The target was a DapH/DapD/GlmU-related protein from Bacteroides acidifaciens. Its binding site combined a largely hydrophobic helical stretch near the N-terminus with a neighbouring group of more polar loops.

Target sequence: MDTITQLKEKLRGIKRMIKWFLNQSSFVNRLGYRASNAILELPCVIDSPEGVYLYENTRLRSNCCILNSPERKVIINKYSAIACGCTFITNGHKSTVSIPHIILGASHINDKSGDIIIGEDVWVGANCTFMPGINIGRGAVIGSGALVTKDVPPYAVVVGSPAKIVAKKFELDDIIRHEQHLYSESERMTKQELDKIFEANFQGKKVFGTNQPLTSDDNLRLQSVKRSFRFIEPF

The starting design was an 82-residue minibinder with this sequence: GMSIDELLRLLRAMLPFAENQARFYADQARRAADRADSDDDFGGFGASSAAQARYYARQNEIWQQQADDLRWLIALLERLQR

Backbone model:
Amino acid sequence: MDTITQLKEKLRGIKRMIKWFLNQSSFVNRLGYRASNAILELPCVIDSPEGVYLYENTRLRSNCCILNSPERKVIINKYSAIACGCTFITNGHKSTVSIPHIILGASHINDKSGDIIIGEDVWVGANCTFMPGINIGRGAVIGSGALVTKDVPPYAVVVGSPAKIVAKKFELDDIIRHEQHLYSESERMTKQELDKIFEANFQGKKVFGTNQPLTSDDNLRLQSVKRSFRFIEPF
Amino acid sequence: GMSIDELLRLLRAMLPFAENQARFYADQARRAADRADSDDDFGGFGASSAAQARYYARQNEIWQQQADDLRWLIALLERLQR
Repeated sequence: MDTITQLKEKLRGIKRMIKWFLNQSSFVNRLGYRASNAILELPCVIDSPEGVYLYENTRLRSNCCILNSPERKVIINKYSAIACGCTFITNGHKSTVSIPHIILGASHINDKSGDIIIGEDVWVGANCTFMPGINIGRGAVIGSGALVTKDVPPYAVVVGSPAKIVAKKFELDDIIRHEQHLYSESERMTKQELDKIFEANFQGKKVFGTNQPLTSDDNLRLQSVKRSFRFIEPF
Repeated sequence: GMSIDELLRLLRAMLPFAENQARFYADQARRAADRADSDDDFGGFGASSAAQARYYARQNEIWQQQADDLRWLIALLERLQR
């Protein structure tokens, strides 16, 4: 391949990339809400940007797909991080006898739709899918590849397709300390609320997270990340 | 038309786009390779996961080249401005 042909191929590739990038940037300023420090990594697909809400200290990694209509919201609350390749589906069509799907969906007959709300401090692993109307409780961990078909309780660790609870994020006393660090008194979950969640969901479940102290090196790395993310400290 | 300064701003804004794609496919390749090595063999799904890992690795290489091409053009244009 001669030098001129190689140059033409490089420039053609760059031209395609410009086209895709400009298409992506067309919606970035039209989100329903985006905190100044919310990180949205491109590329992504967002059908109705006006319904997407990215609160403070959030990160949405690349290749996520938000399939929403203008009246349906996907809300990502503070401190939450969504890994790459996740799909959020707020609109569902219900198969209906004698109506072929090609015209059923656009007709909105018997639709099952609902907003998707990701609570505070949620970690969503790569390649997860959220069905219409799902609420993810504060502090939850969603394992990579999960298909989330039901609400997830606060501080639950779920994995699989369909997703099931396999662990609790922390022991009860550690959650109380965690809440005191991140949330004002009026925002905190009460011990009574947490006791109910533990009894209903975490009997016999192991702990996923840790309460081990940070090393000096850990602290240096943490501060570097806080600067890079323009992290806003809790109260 | 677009000035060199405007083109440079655009290309610099685009570089993370290519880097994100490369990283995405690198992550996908790693996950597919991990599934291929798993003791959880579902009737030969390990072989299918190995094929996915090779596809994702190829996509990663393509996006790395795209990022390199962007860096090359940015550097070229910067030299032309002095």

Two binder helices formed the interface. The first ran from target residues M17, I18, W20 and F21, past L42 and P43, to the loops bearing N63, C84 and N127. The second lay against target L7, K10, I14 and M17. All structures and outcomes reported here were predicted rather than measured, and real binding may differ. Each trial introduced mutations into the best design so far, termed the reference, and was judged against it.

The first trial made the mutation Q28L in the binder's first helix, where the glutamine had formed a hydrogen bond with target N127. Predicted affinity decreased, and the starting design remained the reference. The leucine only grazed N127. Its side chain can neither donate nor accept a hydrogen bond, so the mutation probably gave up a polar interaction without supplying useful packing in return.

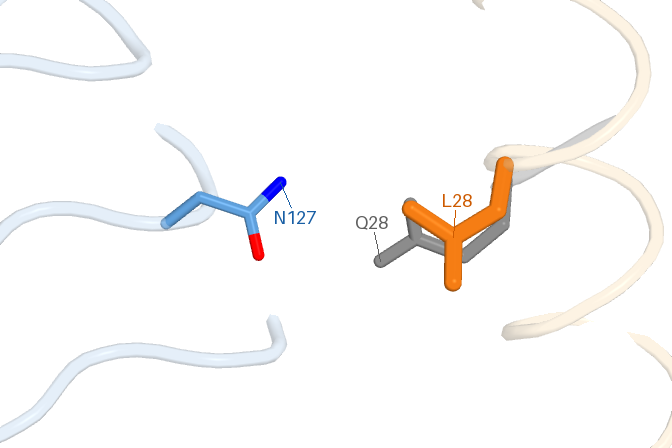
Binder mutation Q28L beside target N127, with the old side chain in gray, the new one in orange and the target in blue. These views use one predicted model apiece and draw its polar contacts as dashes; the text goes by what most predictions agree on, which may be fewer bonds.

Trial 2 tested F24H, one turn back along the same helix, where the phenylalanine had rested against target N63 and C84. The mutation was predicted to be severely damaging and was discarded. The binder could no longer be placed on the target with confidence, so no new contacts could be assigned. Histidine is smaller and more polar than phenylalanine, and it may have been a poor substitute for a hydrophobic ring covering these loops.

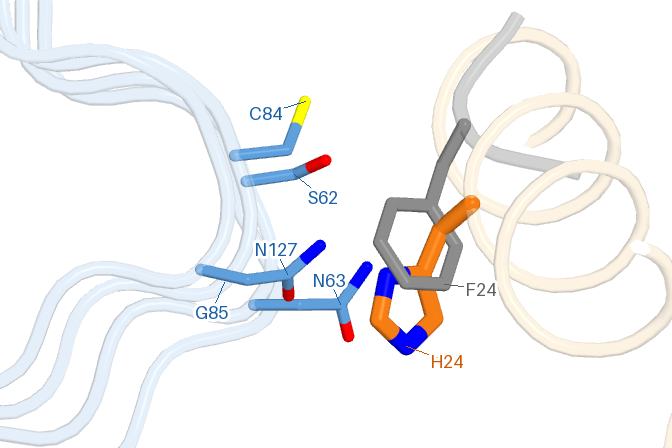
Binder mutation F24H with target S62, N63, C84, G85 and N127.

In trial 3, M14V+D69N altered both helices. Binder M14 had packed against target M17, I18 and F21, while binder D69 had lain against target K10 and I14 and formed a salt bridge with the lysine. The pair was predicted to be advantageous, and this design became the reference. V14 reached the same hydrophobic residues as the methionine, and N69 retained the packing of the aspartate without its salt bridge. A compact valine may have filled the space with less flexibility to lose, but the contacts did not explain the gain, and neither mutation was tested alone.

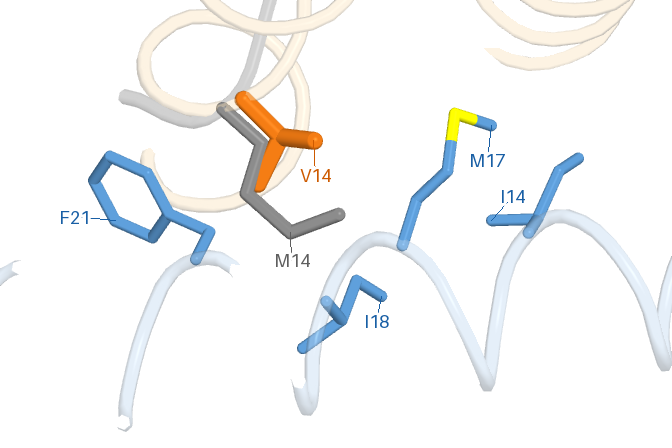
Binder mutation M14V with target I14, M17, I18 and F21.

Trial 4 introduced Q66Y into the second helix, at a glutamine that had contacted target M17. The mutation was predicted to be damaging and was not retained. The tyrosine still packed against target M17 and added a hydrogen bond to target R16, so the contacts alone did not account for the loss. The larger ring may have carried a cost in fit within this particular reference.

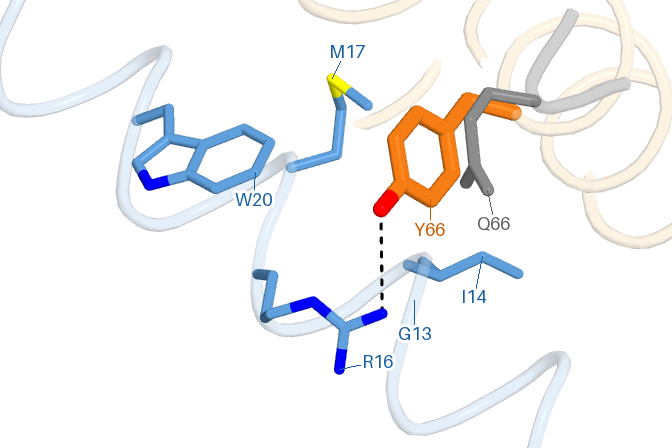
Binder mutation Q66Y with target G13, I14, R16, M17 and W20.

The fifth trial combined L10Q+A13V in the first helix, where L10 had touched target I18 and A13 had touched target F21. Predicted affinity decreased sharply, and the reference stood. No reliable arrangement of the complex emerged. Placing a polar glutamine against a hydrophobic surface was a plausible cause, although the branched valine could also have disturbed the helix or its approach to F21. The trial could not separate these effects.

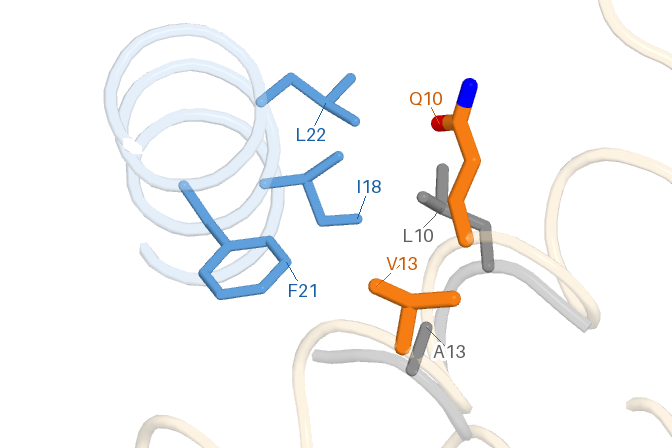
Binder mutations L10Q+A13V with target I18, F21 and L22.

Trial 6 examined N20V. The binder's asparagine had made a hydrogen bond to the backbone of target L42 and had packed against target S62. The mutation was predicted to be tolerated, but it offered no clear gain and was not adopted. Valine made only glancing contact with target L42, P43, S62 and N63. Elsewhere, binder F24 gained contact with target G85, and binder R23 was no longer close to the similarly charged target R61. These changes may have offset the lost hydrogen bond.

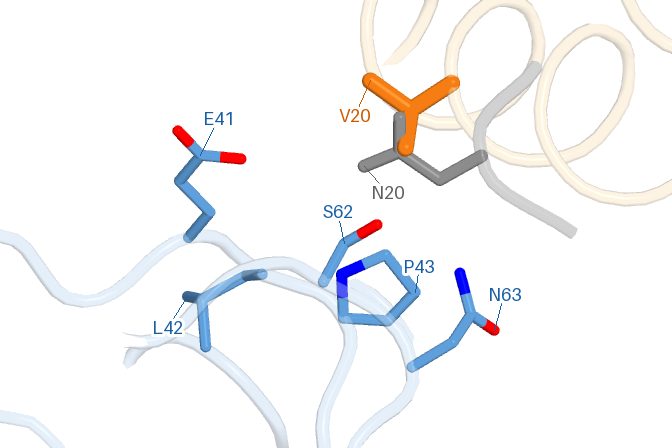
Binder mutation N20V with target E41, L42, P43, S62 and N63.

In trial 7, A13E placed a charged side chain where the binder's alanine had met target F21. Predicted affinity was essentially unchanged, and the reference was kept. The glutamate also packed against F21, perhaps through its methylene groups while the carboxylate remained in solvent. Position 13 therefore did not appear to require a small residue. This made L10Q the likelier source of the damage in trial 5, without excluding an effect specific to valine.

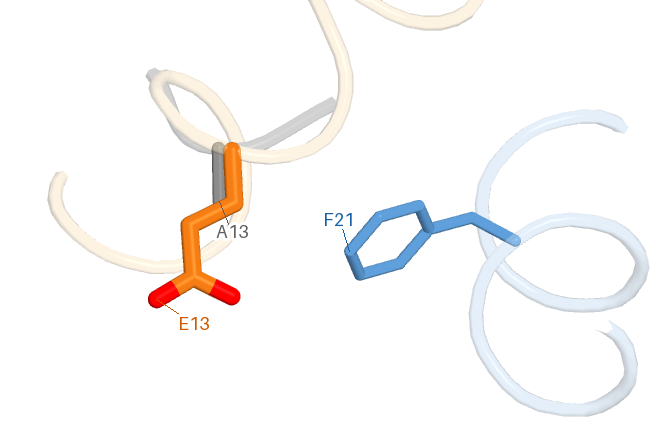
Binder mutation A13E beside target F21.

Trial 8 made the mutation L11T, at a binder leucine that had leaned on target I18. Predicted affinity decreased, so the leucine stayed. Threonine had no consistent contact with the target, although binder W72 gained contacts with target L11 and I14. The shorter, more polar side chain probably left target I18 less well covered, and the added tryptophan packing apparently did not compensate.

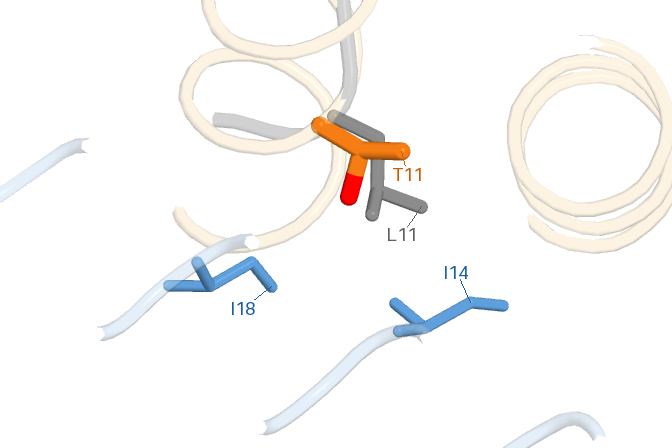
Binder mutation L11T with target I14 and I18.

The ninth trial tested F17W. Binder F17 had sat where the target's helical stretch met its loops, touching W20, F21, Q24, L42 and P43. The mutation was predicted to be strongly damaging and was rejected. Tryptophan kept most of these partners, but lost target Q24 and reached target M17 instead. The bulkier indole may have fitted this junction poorly, even though it was aromatic like the ring it replaced.

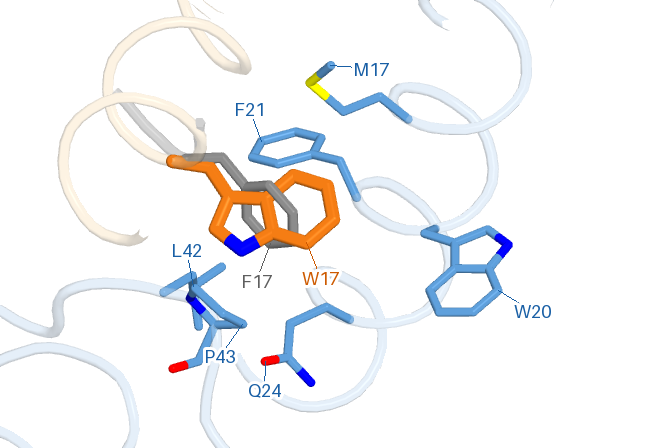
Binder mutation F17W with target M17, W20, F21, Q24, L42 and P43.

Trial 10 changed the adjacent binder residue with A18F, replacing an alanine that had only brushed target M17. A large decrease in predicted affinity followed, and the reference was unchanged. The modelled complex was too uncertain for its contacts to be interpreted. One possibility was that the space beside the alanine could not hold a rigid phenyl ring without displacing the target or the binder's other helix.

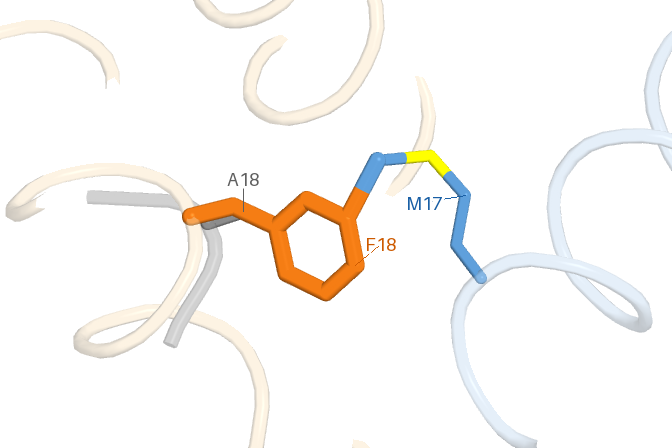
Binder mutation A18F beside target M17.

In trial 11, F17M replaced the binder phenylalanine that lay among target W20, F21, Q24, L42 and P43. Predicted affinity increased, and the design, now carrying M14V+F17M+D69N, became the reference. The methionine kept all of the phenylalanine's partners, while binder Q66 and L70 ceased to pack against target M17. The benefit thus seemed to come from fit rather than from additional contacts. A flexible, unbranched side chain could plausibly follow the shape of the junction more closely than either aromatic residue.

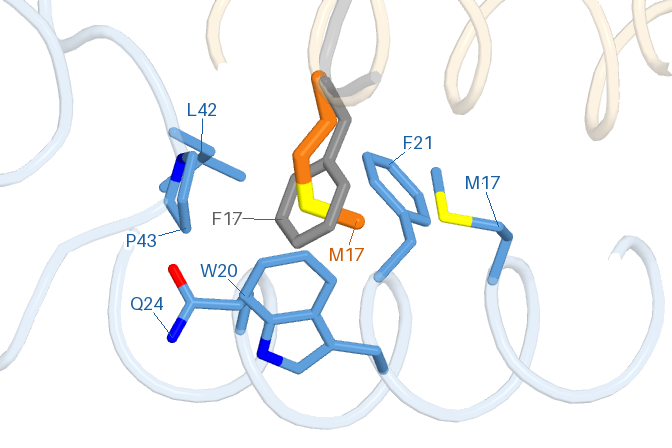
Binder mutation F17M with target M17, W20, F21, Q24, L42 and P43.

Trial 12 applied A13R+Q66Y to this reference, in which binder A13 contacted target F21 and binder Q66 only skimmed target G13 and M17. The pair was predicted to be tolerated, and neither mutation was carried forward. Arginine maintained the contact with F21 and tyrosine settled against target G13 and M17, while binder L10 lost its contact with target I18. The gains and losses may have balanced, or each mutation may simply have had little effect.

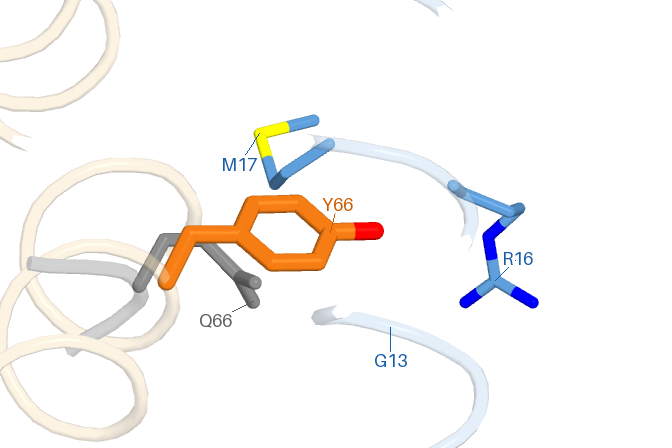
Binder mutation Q66Y, from the pair A13R+Q66Y, with target G13, R16 and M17.

Trial 13 introduced R31Y at the edge of the interface, where the binder's arginine had made marginal contact with target A126, N127 and S144. Predicted affinity stayed about level, and the reference was retained. The tyrosine only just reached N127, while binder Q66 and L70 regained their packing against target M17. Neither side chain at position 31 engaged the loops closely, which probably explained why the exchange mattered so little.

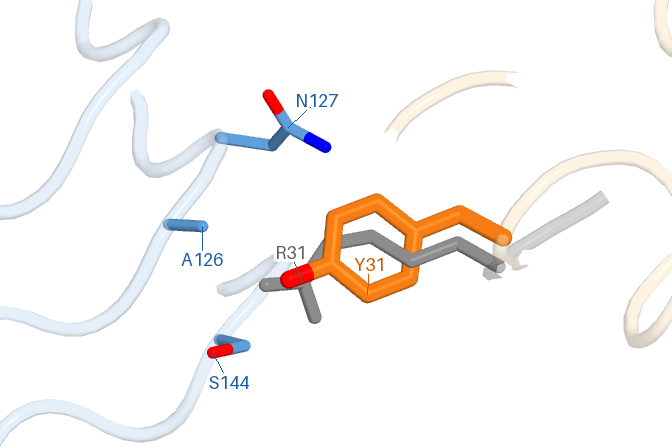
Binder mutation R31Y with target A126, N127 and S144.

In trial 14, A18I replaced the binder alanine that lay at the fringe of target M17. This mutation was predicted to be tolerated, though it did not displace the reference. Isoleucine packed against target M17 and W20. Binder Q66 and L70 also regained contact with target M17, whereas binder W63 lost it, suggesting that packing had been redistributed with no net benefit. Position 18 seemed to have room for an aliphatic side chain but not a phenyl ring, although A18F had been tested in an earlier reference.

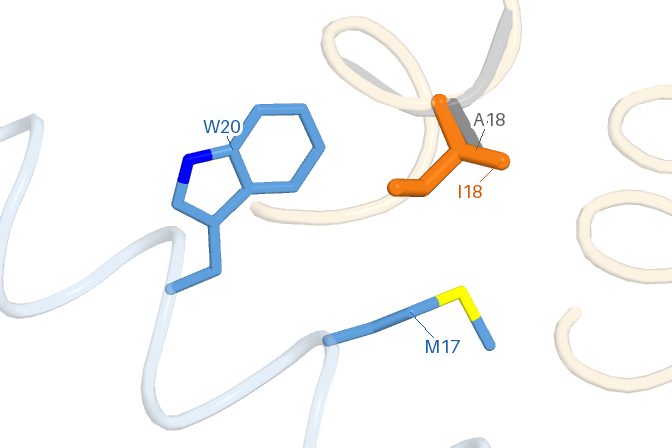
Binder mutation A18I with target M17 and W20.

Trial 15 tested Q66Y alone, now in the reference containing F17M, where the glutamine made only slight contact with target G13 and M17. There was no appreciable change in predicted affinity, and the glutamine was kept. Tyrosine packed against both residues and formed a hydrogen bond with target R16. Since the same mutation had been predicted to be damaging in trial 4, its effect appeared to depend on the residue at binder position 17. In neither setting did the extra hydrogen bond bring an advantage, perhaps because water could satisfy the same groups equally well.

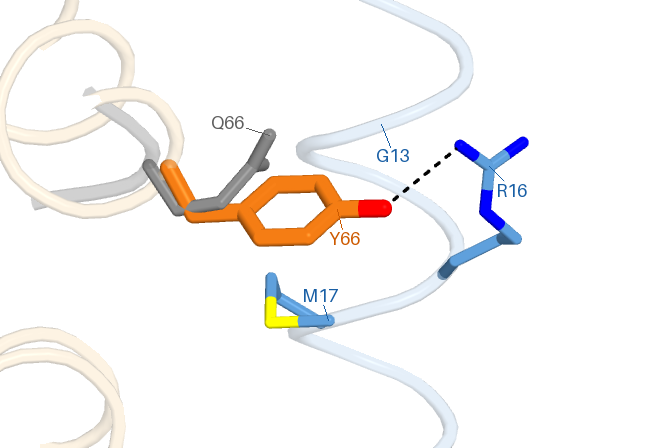
Binder mutation Q66Y with target G13, R16 and M17.

Trial 16 combined M17L+Q66Y. Binder M17 had packed among target W20, F21, Q24, L42 and P43, and binder Q66 had lightly touched target G13 and M17. The combination was predicted to be damaging and was set aside. Tyrosine made the same contacts as in trial 15, while leucine lost target Q24 and gained target M17. Because Q66Y alone had been neutral in this reference, the loss most likely arose from M17L. Leucine shifted its contacts just as tryptophan had, suggesting that shape and reach toward Q24 mattered more here than size alone.

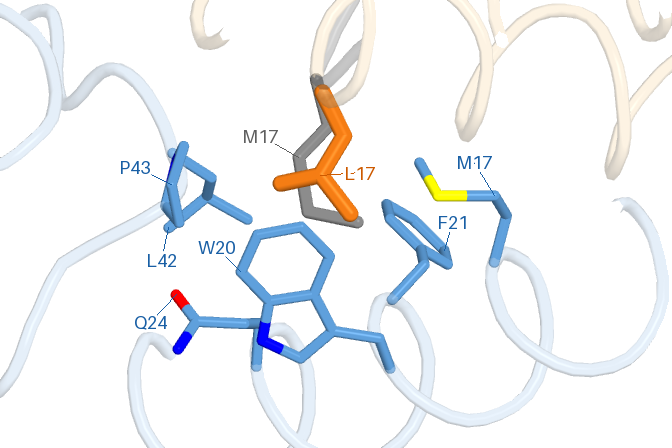
Binder mutation M17L with target M17, W20, F21, Q24, L42 and P43.

The best design overall was that of trial 11, which carried M14V+F17M+D69N. Its predicted affinity was far higher than that of the starting design, and its interface was modelled with confidence.

Final sequence: GMSIDELLRLLRAVLPMAENQARFYADQARRAADRADSDDDFGGFGASSAAQARYYARQNEIWQQQADNLRWLIALLERLQR

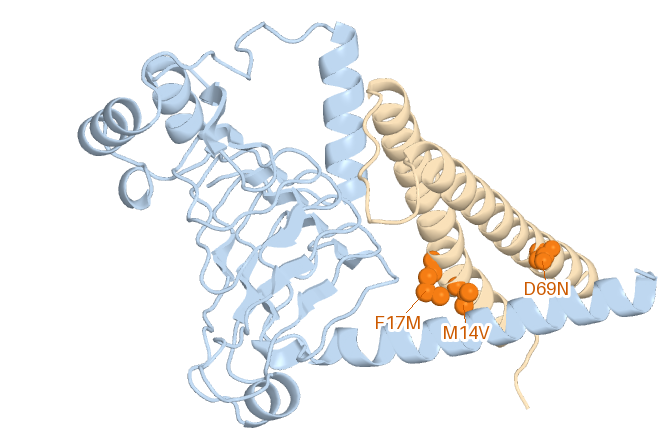
The final complex, with the target in pale blue, the binder in pale orange and the side chains changed by M14V+F17M+D69N as orange spheres.

Taken together, the predictions favored a binder that covered the target's helical stretch with well-fitted hydrophobic side chains. Binder L10, L11 and V14 covered the patch formed by target M17, I18 and F21, while W63, L70, W72 and L73, none of which was varied, extended the interface from target W20 to L7. At binder position 17, flexible methionine was preferred to phenylalanine, and both fared better than side chains that lost contact with target Q24. Over the loops, the predictions favored phenylalanine at binder position 24 and a hydrogen-bonding glutamine at 28, alongside the unvaried Q21 bonded to target N63. A neutral residue served at position 69, at least together with V14, so the salt bridge to target K10 appeared dispensable.

Binder positions 13, 20 and 31 accepted quite different side chains without benefit, and tyrosine at 66 added contacts but was neutral at best. The changes to avoid were bulky rings, specifically tryptophan at 17 and phenylalanine at 18, leucine at 28 and probably at 17, and polar replacements for the hydrophobic residues at 11, 24 and probably 10.